The target is a putative DNA-binding protein from Nocardia farcinica: MAWRRKNPERDLNWAVSQEVIKARDSAGLTQREVWEALGLTDKTRNSYLRLEYSETLWSVEKLDAVARVLHTTASTLLAAAEVRVRNETGTDDPPNDQWIAALTGQ

The starting binder is a nanobody, numbered sequentially along its chain: QVQLVETGGGLVQAGGSLRLSCAASGNIFYISAMGWYRQAPGKQRELVAAITAGGEIEYADSVQGRFTISRDNAKNAVYLQMNSLTPEDTAVYFCNAKRISDDSPRGADDYWGQGTQVTVSS

Computed backbone of the complex, before any changes:
Amino acid sequence: MAWRRKNPERDLNWAVSQEVIKARDSAGLTQREVWEALGLTDKTRNSYLRLEYSETLWSVEKLDAVARVLHTTASTLLAAAEVRVRNETGTDDPPNDQWIAALTGQ
Amino acid sequence: QVQLVETGGGLVQAGGSLRLSCAASGNIFYISAMGWYRQAPGKQRELVAAITAGGEIEYADSVQGRFTISRDNAKNAVYLQMNSLTPEDTAVYFCNAKRISDDSPRGADDYWGQGTQVTVSS
Repeated sequence: MAWRRKNPERDLNWAVSQEVIKARDSAGLTQREVWEALGLTDKTRNSYLRLEYSETLWSVEKLDAVARVLHTTASTLLAAAEVRVRNETGTDDPPNDQWIAALTGQ
Repeated sequence: QVQLVETGGGLVQAGGSLRLSCAASGNIFYISAMGWYRQAPGKQRELVAAITAGGEIEYADSVQGRFTISRDNAKNAVYLQMNSLTPEDTAVYFCNAKRISDDSPRGADDYWGQGTQVTVSS
């Protein structure tokens, strides 16, 4: 586990955490139920909670395990997180039409 | 399904040491944690030590500093080194594995070994 993040920007790691929260709510599971499924206890729960709050970085292995607890997949969570990052920046990526026009010399 | 095989129990004098071993076999992918619980006669089963796949370790307060849990991923095994044993440590020790499962409403299932007796004589 890498060091704790201080005041992180709303980046992809944050977006993964937001998608985990959403998926956990959809699965009807509490934070406790998730950390208990991961084998954590009241004394070690922060290993999970820091991930959910984006205070530490997700690893592929941690995301895979959590996604499985939540009845989903790491790829589903990552894809949704990528969409969330685009929306959170307030950046309107050009419509596909605009990108196609740019590529073709408009 | 996970099968757990415990070894290393027995009779030991107070102040002595024992090392418990637990090997997991069967459907071992997504084991999220392994560890030991113990149960003395007339008492509830209590956590002794646990280690997660991520390396997080917990000990019961009563064994902190005397017991050490470790794991060997290549052998799918977990070990409990028990030092400075006292008669209060006398119990049946059960290996536990928690496995993440899509079929579990809580996201994981617990598996237990048959237990191994540890007896500490004064």

All structures and binding outcomes here are computed predictions, not measurements.

## Design 1: Ser32 to Pro

The first replacement was Ser32 to Pro, in the binder's CDR1 loop. It hurt predicted binding badly. Serine had hydrogen-bonded to the backbone of target Ala37 and touched Leu38, whereas the variant could not be placed reliably. Proline's rigid ring may have distorted the loop.

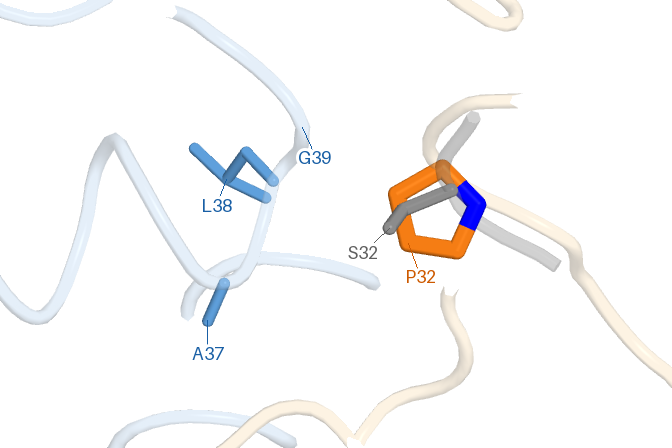
Ser32 to Pro overlaid on the earlier pose near target Ala37 and Leu38, with the old side chain gray, the new orange and the target blue. The close-ups each come from a single predicted structure, whose polar contacts are dashed; the discussion ignores those that don't recur across predictions.

## Design 2: Glu56 to Asp

Following Glu56 to Asp in CDR2, the modelled complex was more stable. The shorter acid kept the salt bridge to target Lys62, the hydrogen bond to Ser47 and contact with Leu40, but left Thr44. Binder Glu58 now hydrogen-bonded to that threonine, and binder Tyr59's backbone to target Lys43, although binder Tyr30 lost target Asp64.

Shortening the side chain perhaps let CDR2 settle better. This design became the parent, the best so far and the base for further replacements.

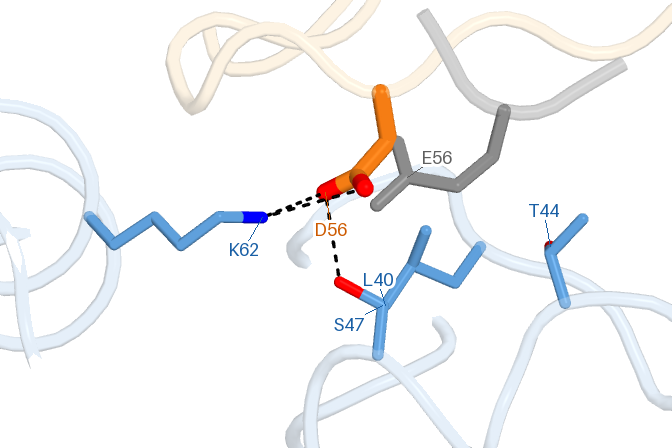
Glu56 to Asp beside target Leu40, Thr44, Ser47 and Lys62.

## Design 3: Tyr59 to Ser, Lys98 to Asn

Once Tyr59 to Ser in CDR2 and Lys98 to Asn in CDR3 were introduced, predicted binding was far looser. Tyr59's backbone had bonded to target Lys43, and Lys98 had rested against target Gly39. No convincing complex emerged, and neither replacement could be singled out.

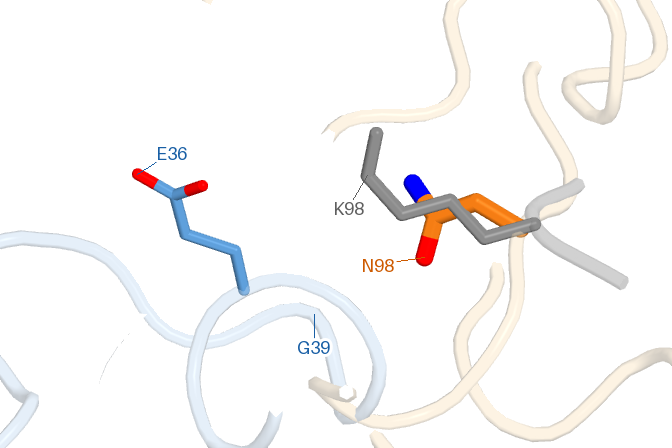
Lys98 to Asn overlaid on the earlier pose near target Glu36 and Gly39.

## Design 4: Asp56 to Ser

The binder was changed by Asp56 to Ser. What followed was a severe drop in predicted binding, with no dependable pose. Serine can hydrogen-bond but carries no charge, so losing the salt bridge to target Lys62 was a likely cause.

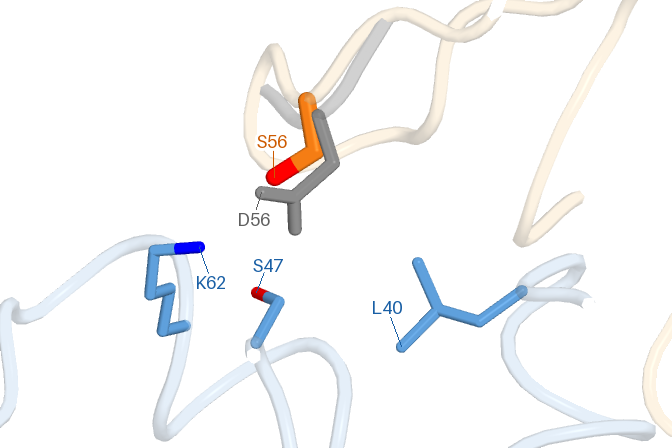
Asp56 to Ser overlaid on the earlier pose near target Ser47 and Lys62.

## Design 5: Ile100 to Met

With Ile100 to Met in CDR3, the binder was expected to bind much less avidly. Methionine stayed against target Val69 but traded Ala37 for Arg68. Binder Glu58 also lost its hydrogen bond to target Thr44, and binder Lys98 left target Gly39. A long, flexible chain may have seated the loop less well than a compact, branched one.

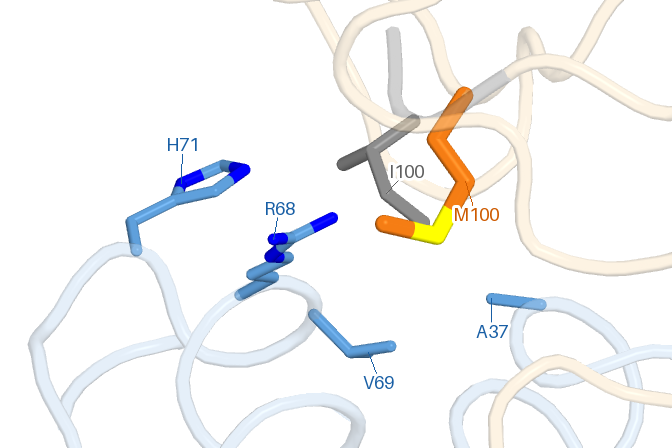
Ile100 to Met among target Ala37, Arg68 and Val69.

## Design 6: Ser104 to His, Arg106 to Gly

Next came Ser104 to His and Arg106 to Gly, both in CDR3. Together they helped predicted binding. Serine had only grazed target His71, while the new histidine's backbone hydrogen-bonded to it. Arginine's salt bridge to target Glu33 and contacts with Gly28 and Leu29 gave way to a backbone-to-backbone hydrogen bond between glycine and target Val69.

Glycine's flexibility may have let the loop lie closer, though neither replacement was tested alone. Both passed into the new parent.

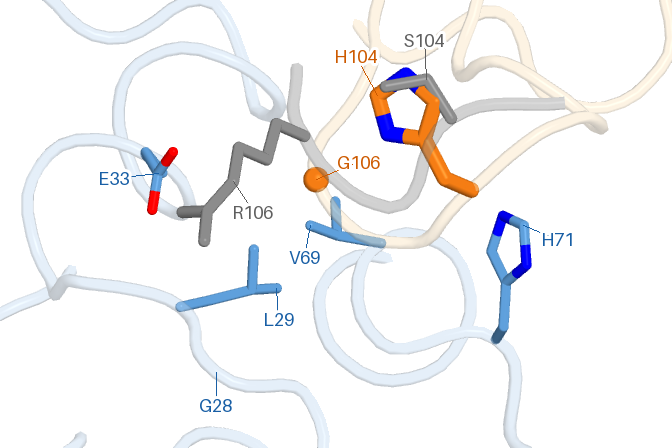
Ser104 to His and Arg106 to Gly near target Glu33, Val69 and His71.

## Design 7: Asp56 to Ser

Following Asp56 to Ser, this time in the updated parent, the predicted complex was far less stable. Again no trustworthy pose was found. The remodelled CDR3 apparently could not compensate for removing the acid facing target Lys62.

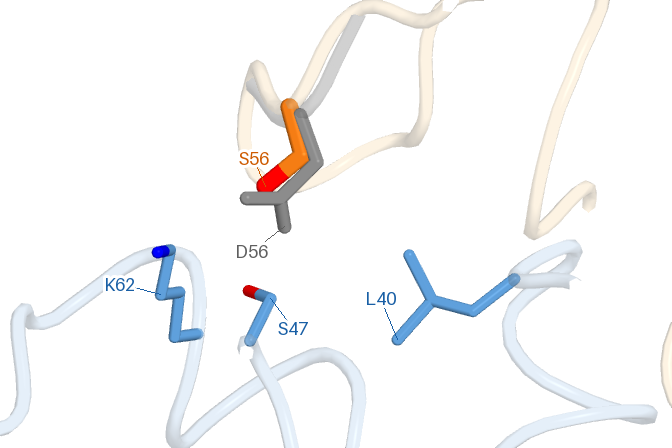
Asp56 to Ser overlaid on the earlier pose beside target Leu40, Ser47 and Lys62.

## Design 8: Asp102 to Glu

Once Asp102 to Glu was made in CDR3, the binder was predicted to bind more tightly. Both acids only brushed target His71, and binder Pro105 lost contact with target Ala27 and Leu70. The contacts did not explain the gain, but this design became the parent.

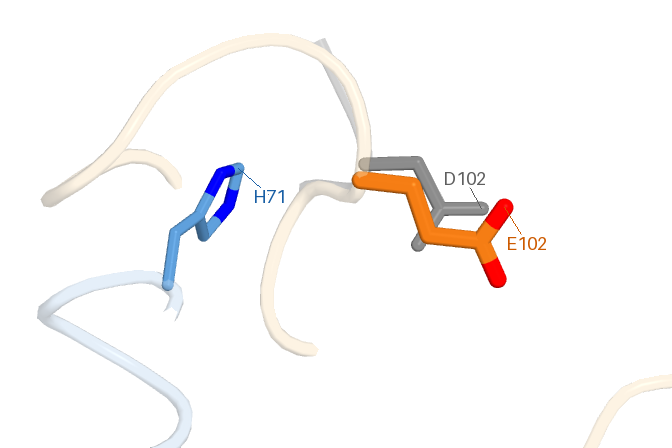
Asp102 to Glu near target His71.

## Design 9: Thr52 to Asp, Ala108 to Leu

The binder received Thr52 to Asp in CDR2 and Ala108 to Leu in CDR3. Predicted binding suffered greatly, and no reliable pose remained. Threonine had lain against target Leu40, and alanine against target Ala37. A charge beside a hydrophobic residue, extra bulk in a snug spot, or both could have been responsible.

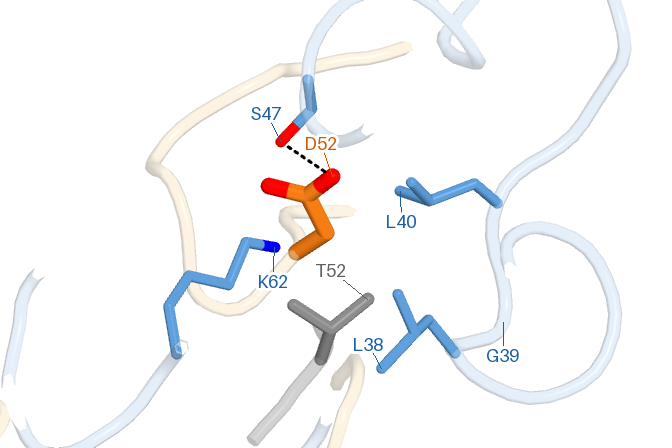
Thr52 to Asp near target Leu38, Gly39 and Leu40.

## Design 10: Ser32 to Trp, Pro105 to Val

With Ser32 to Trp in CDR1 and Pro105 to Val in CDR3, the binder was expected to bind far less avidly. Its position on the target became uncertain. Tryptophan may have crowded target Ala37 and Leu38, or CDR3 may have needed the rigid proline that leaned on target His71.

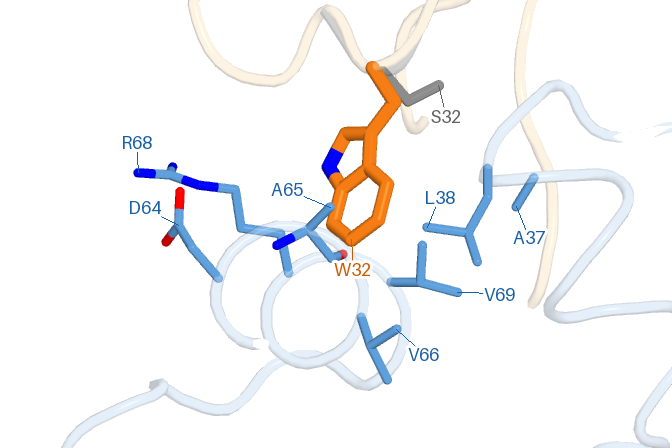
Ser32 to Trp overlaid on the earlier pose among target Ala37, Leu38, Ala65 and Val69.

## Design 11: Ala53 to Gly

Then came Ala53 to Gly in CDR2. It hurt predicted binding. Both residues scarcely reached target Glu61, so local contacts explained little, though binder His104 lost its backbone bond to target His71. Glycine may have made CDR2 too mobile.

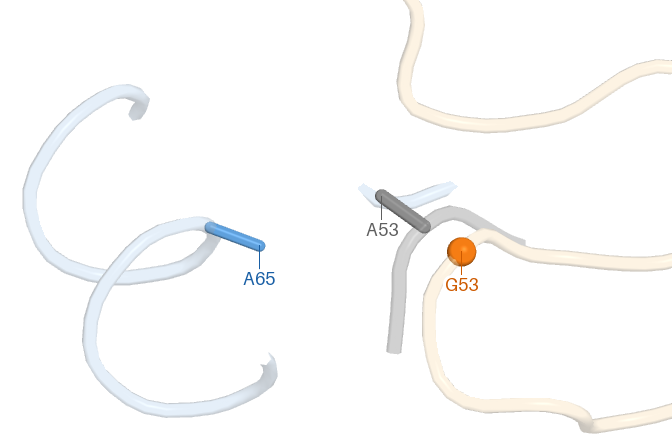
Ala53 to Gly near target Ala65.

## Design 12: Tyr30 to Arg

Following Tyr30 to Arg in CDR1, the modelled complex was about equally stable. Tyrosine had rested on target Arg68. Arginine hydrogen-bonded to that residue's backbone but brought like charges together, and the effects may have cancelled. Binder His104's bond to target His71 disappeared here too, suggesting it was dispensable. The parent kept tyrosine.

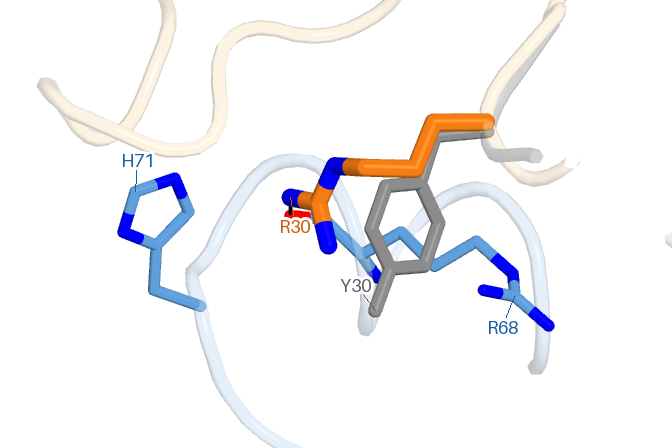
Tyr30 to Arg near target Arg68 and His71.

## Design 13: Lys98 to Asn

Once Lys98 to Asn was made on its own, predicted binding was looser. Lysine had stretched across target Ala37 and Gly39, whereas asparagine hydrogen-bonded to Ala37's backbone. Binder Phe29 gained a backbone bond to target Arg68, and binder His104 lost its own to target His71. Lysine's long chain probably covered this surface better than a short amide.

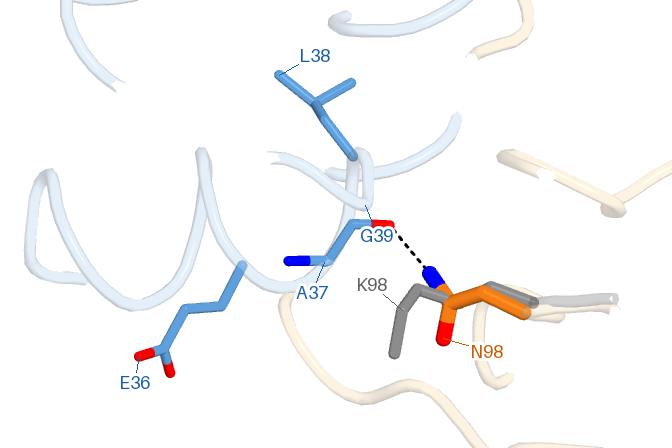
Lys98 to Asn beside target Ala37 and Gly39.

## Design 14: Asp56 to Met

The binder was changed by Asp56 to Met. The result was a large loss of predicted binding. Methionine touched target Leu40, Thr44 and Ser47, as the original glutamate had, but made neither the Ser47 hydrogen bond nor the Lys62 salt bridge. Together with the serine results, this suggested that filling the space mattered less than supplying an acid.

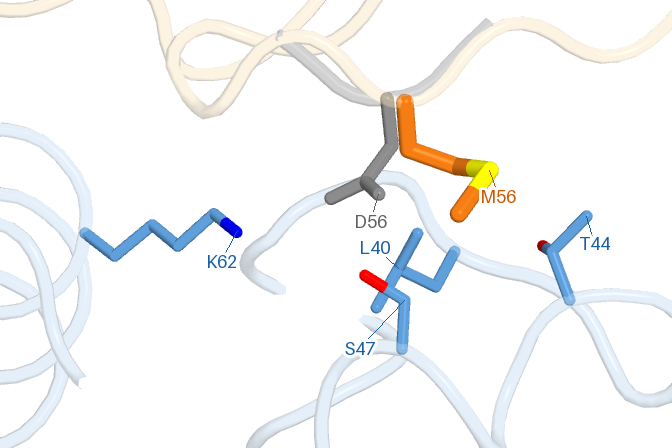
Asp56 to Met among target Leu40, Thr44, Ser47 and Lys62.

## Design 15: Thr52 to Phe

With Thr52 to Phe, the binder was expected to bind less avidly. The ring reached target Gly39 as well as Leu40, and binder Gly54 gained a backbone bond to target Glu61. However, binder Asp56 lost its packing against target Leu40, and binder Glu58 its packing against target Thr41 and Lys43. The bulk seemed to displace useful neighbours.

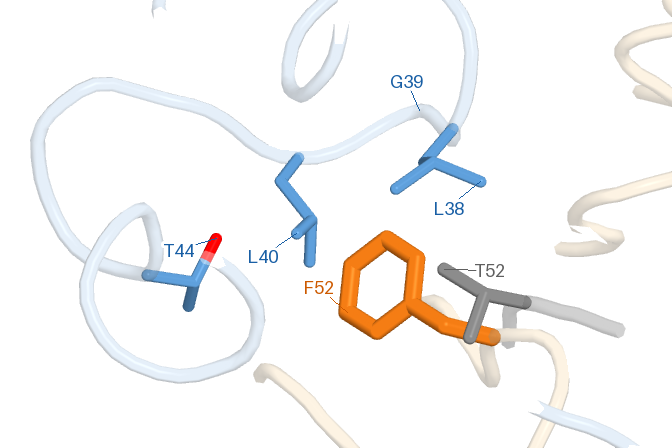
Thr52 to Phe beside target Gly39 and Leu40.

## Design 16: Ser32 to Leu

Next was Ser32 to Leu. It left predicted binding about the same. Leucine gave up the hydrogen bond to target Ala37 and contact with Leu38, settling against Ala65 instead. Binder Pro105 also regained target Ala27 and Leu70. Hydrophobic contact could apparently substitute for serine's hydrogen bond, but the parent was retained.

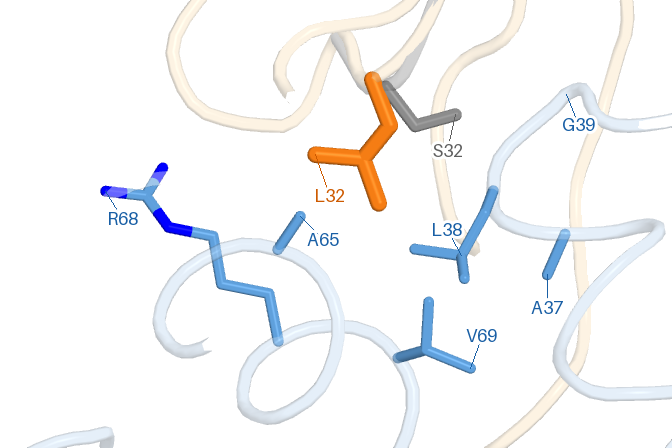
Ser32 to Leu among target Ala37, Leu38 and Ala65.

## Design 17: Ser32 to Pro, Glu102 to Val

Following Ser32 to Pro and Glu102 to Val, the predicted complex was much less stable, with no credible pose. Glu102 had hardly touched target His71. Proline alone had been similarly damaging in the starting binder, making it the likelier cause, while valine's effect remained unknown.

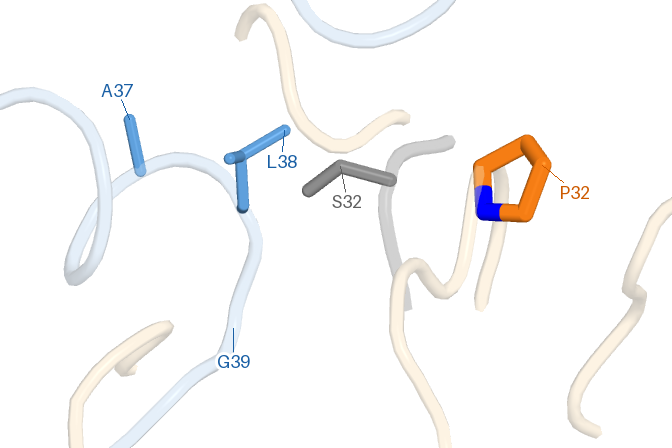
Ser32 to Pro near target Ala37, Leu38 and Gly39.

## Design 18: Ile100 to Val

Once Ile100 to Val was introduced, the binder was predicted to bind about as before. Valine kept target Val69 but lost Arg68, which binder Phe29's backbone now hydrogen-bonded. Unlike methionine, valine shares isoleucine's branching close to the backbone, which may explain why it was tolerated. The parent stayed unchanged.

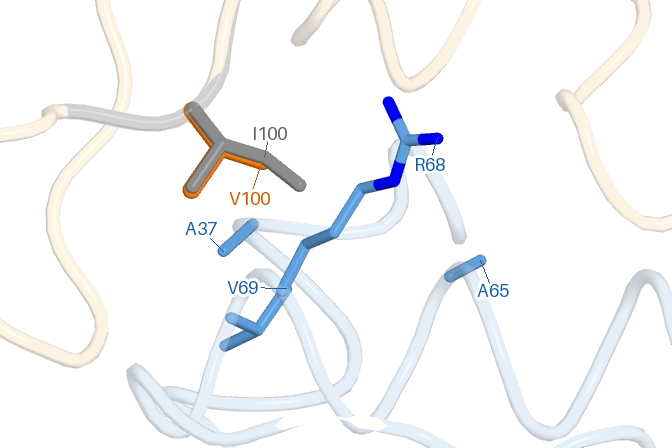
Ile100 to Val near target Arg68 and Val69.

## What the target wants

Design 8 was the best overall, carrying Glu56 to Asp, Asp102 to Glu, Ser104 to His and Arg106 to Gly. Its predicted binding was far better than the starting binder's, and its interface was modelled with confidence.

Its sequence was: QVQLVETGGGLVQAGGSLRLSCAASGNIFYISAMGWYRQAPGKQRELVAAITAGGDIEYADSVQGRFTISRDNAKNAVYLQMNSLTPEDTAVYFCNAKRISEDHPGGADDYWGQGTQVTVSS

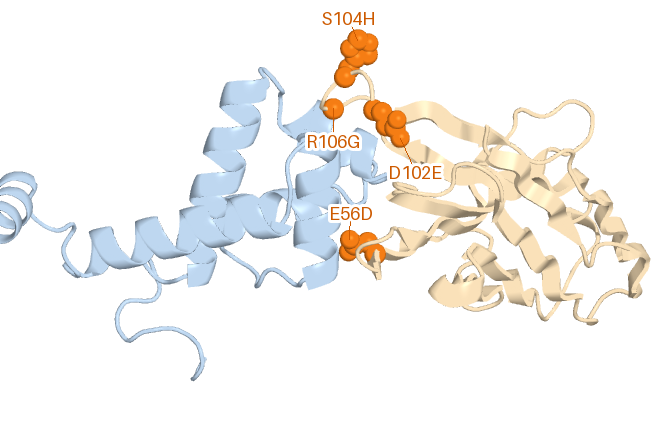
The final complex, with the target pale blue, the binder pale orange and the replaced side chains as orange spheres.

The predictions favor an acid at binder position 56, preferably aspartate, facing target Lys62 and Ser47. Nearby, binder Glu58, Tyr59 and Asp61 held the target's Thr41 to Thr44 stretch, though none was varied alone. Threonine was preferred to phenylalanine at binder position 52, and alanine to glycine at 53.

In CDR3, they favor lysine at 98 over target Ala37 and Gly39, isoleucine or valine at 100 against target Val69, and glutamate at 102. His104 and Gly106 were favored as a pair, making backbone bonds to target His71 and Val69. CDR1 was more permissive, accepting tyrosine or arginine at 30 and serine or leucine at 32.

The clearest things to avoid in the binder are proline at 32, an uncharged residue at 56 and methionine at 100.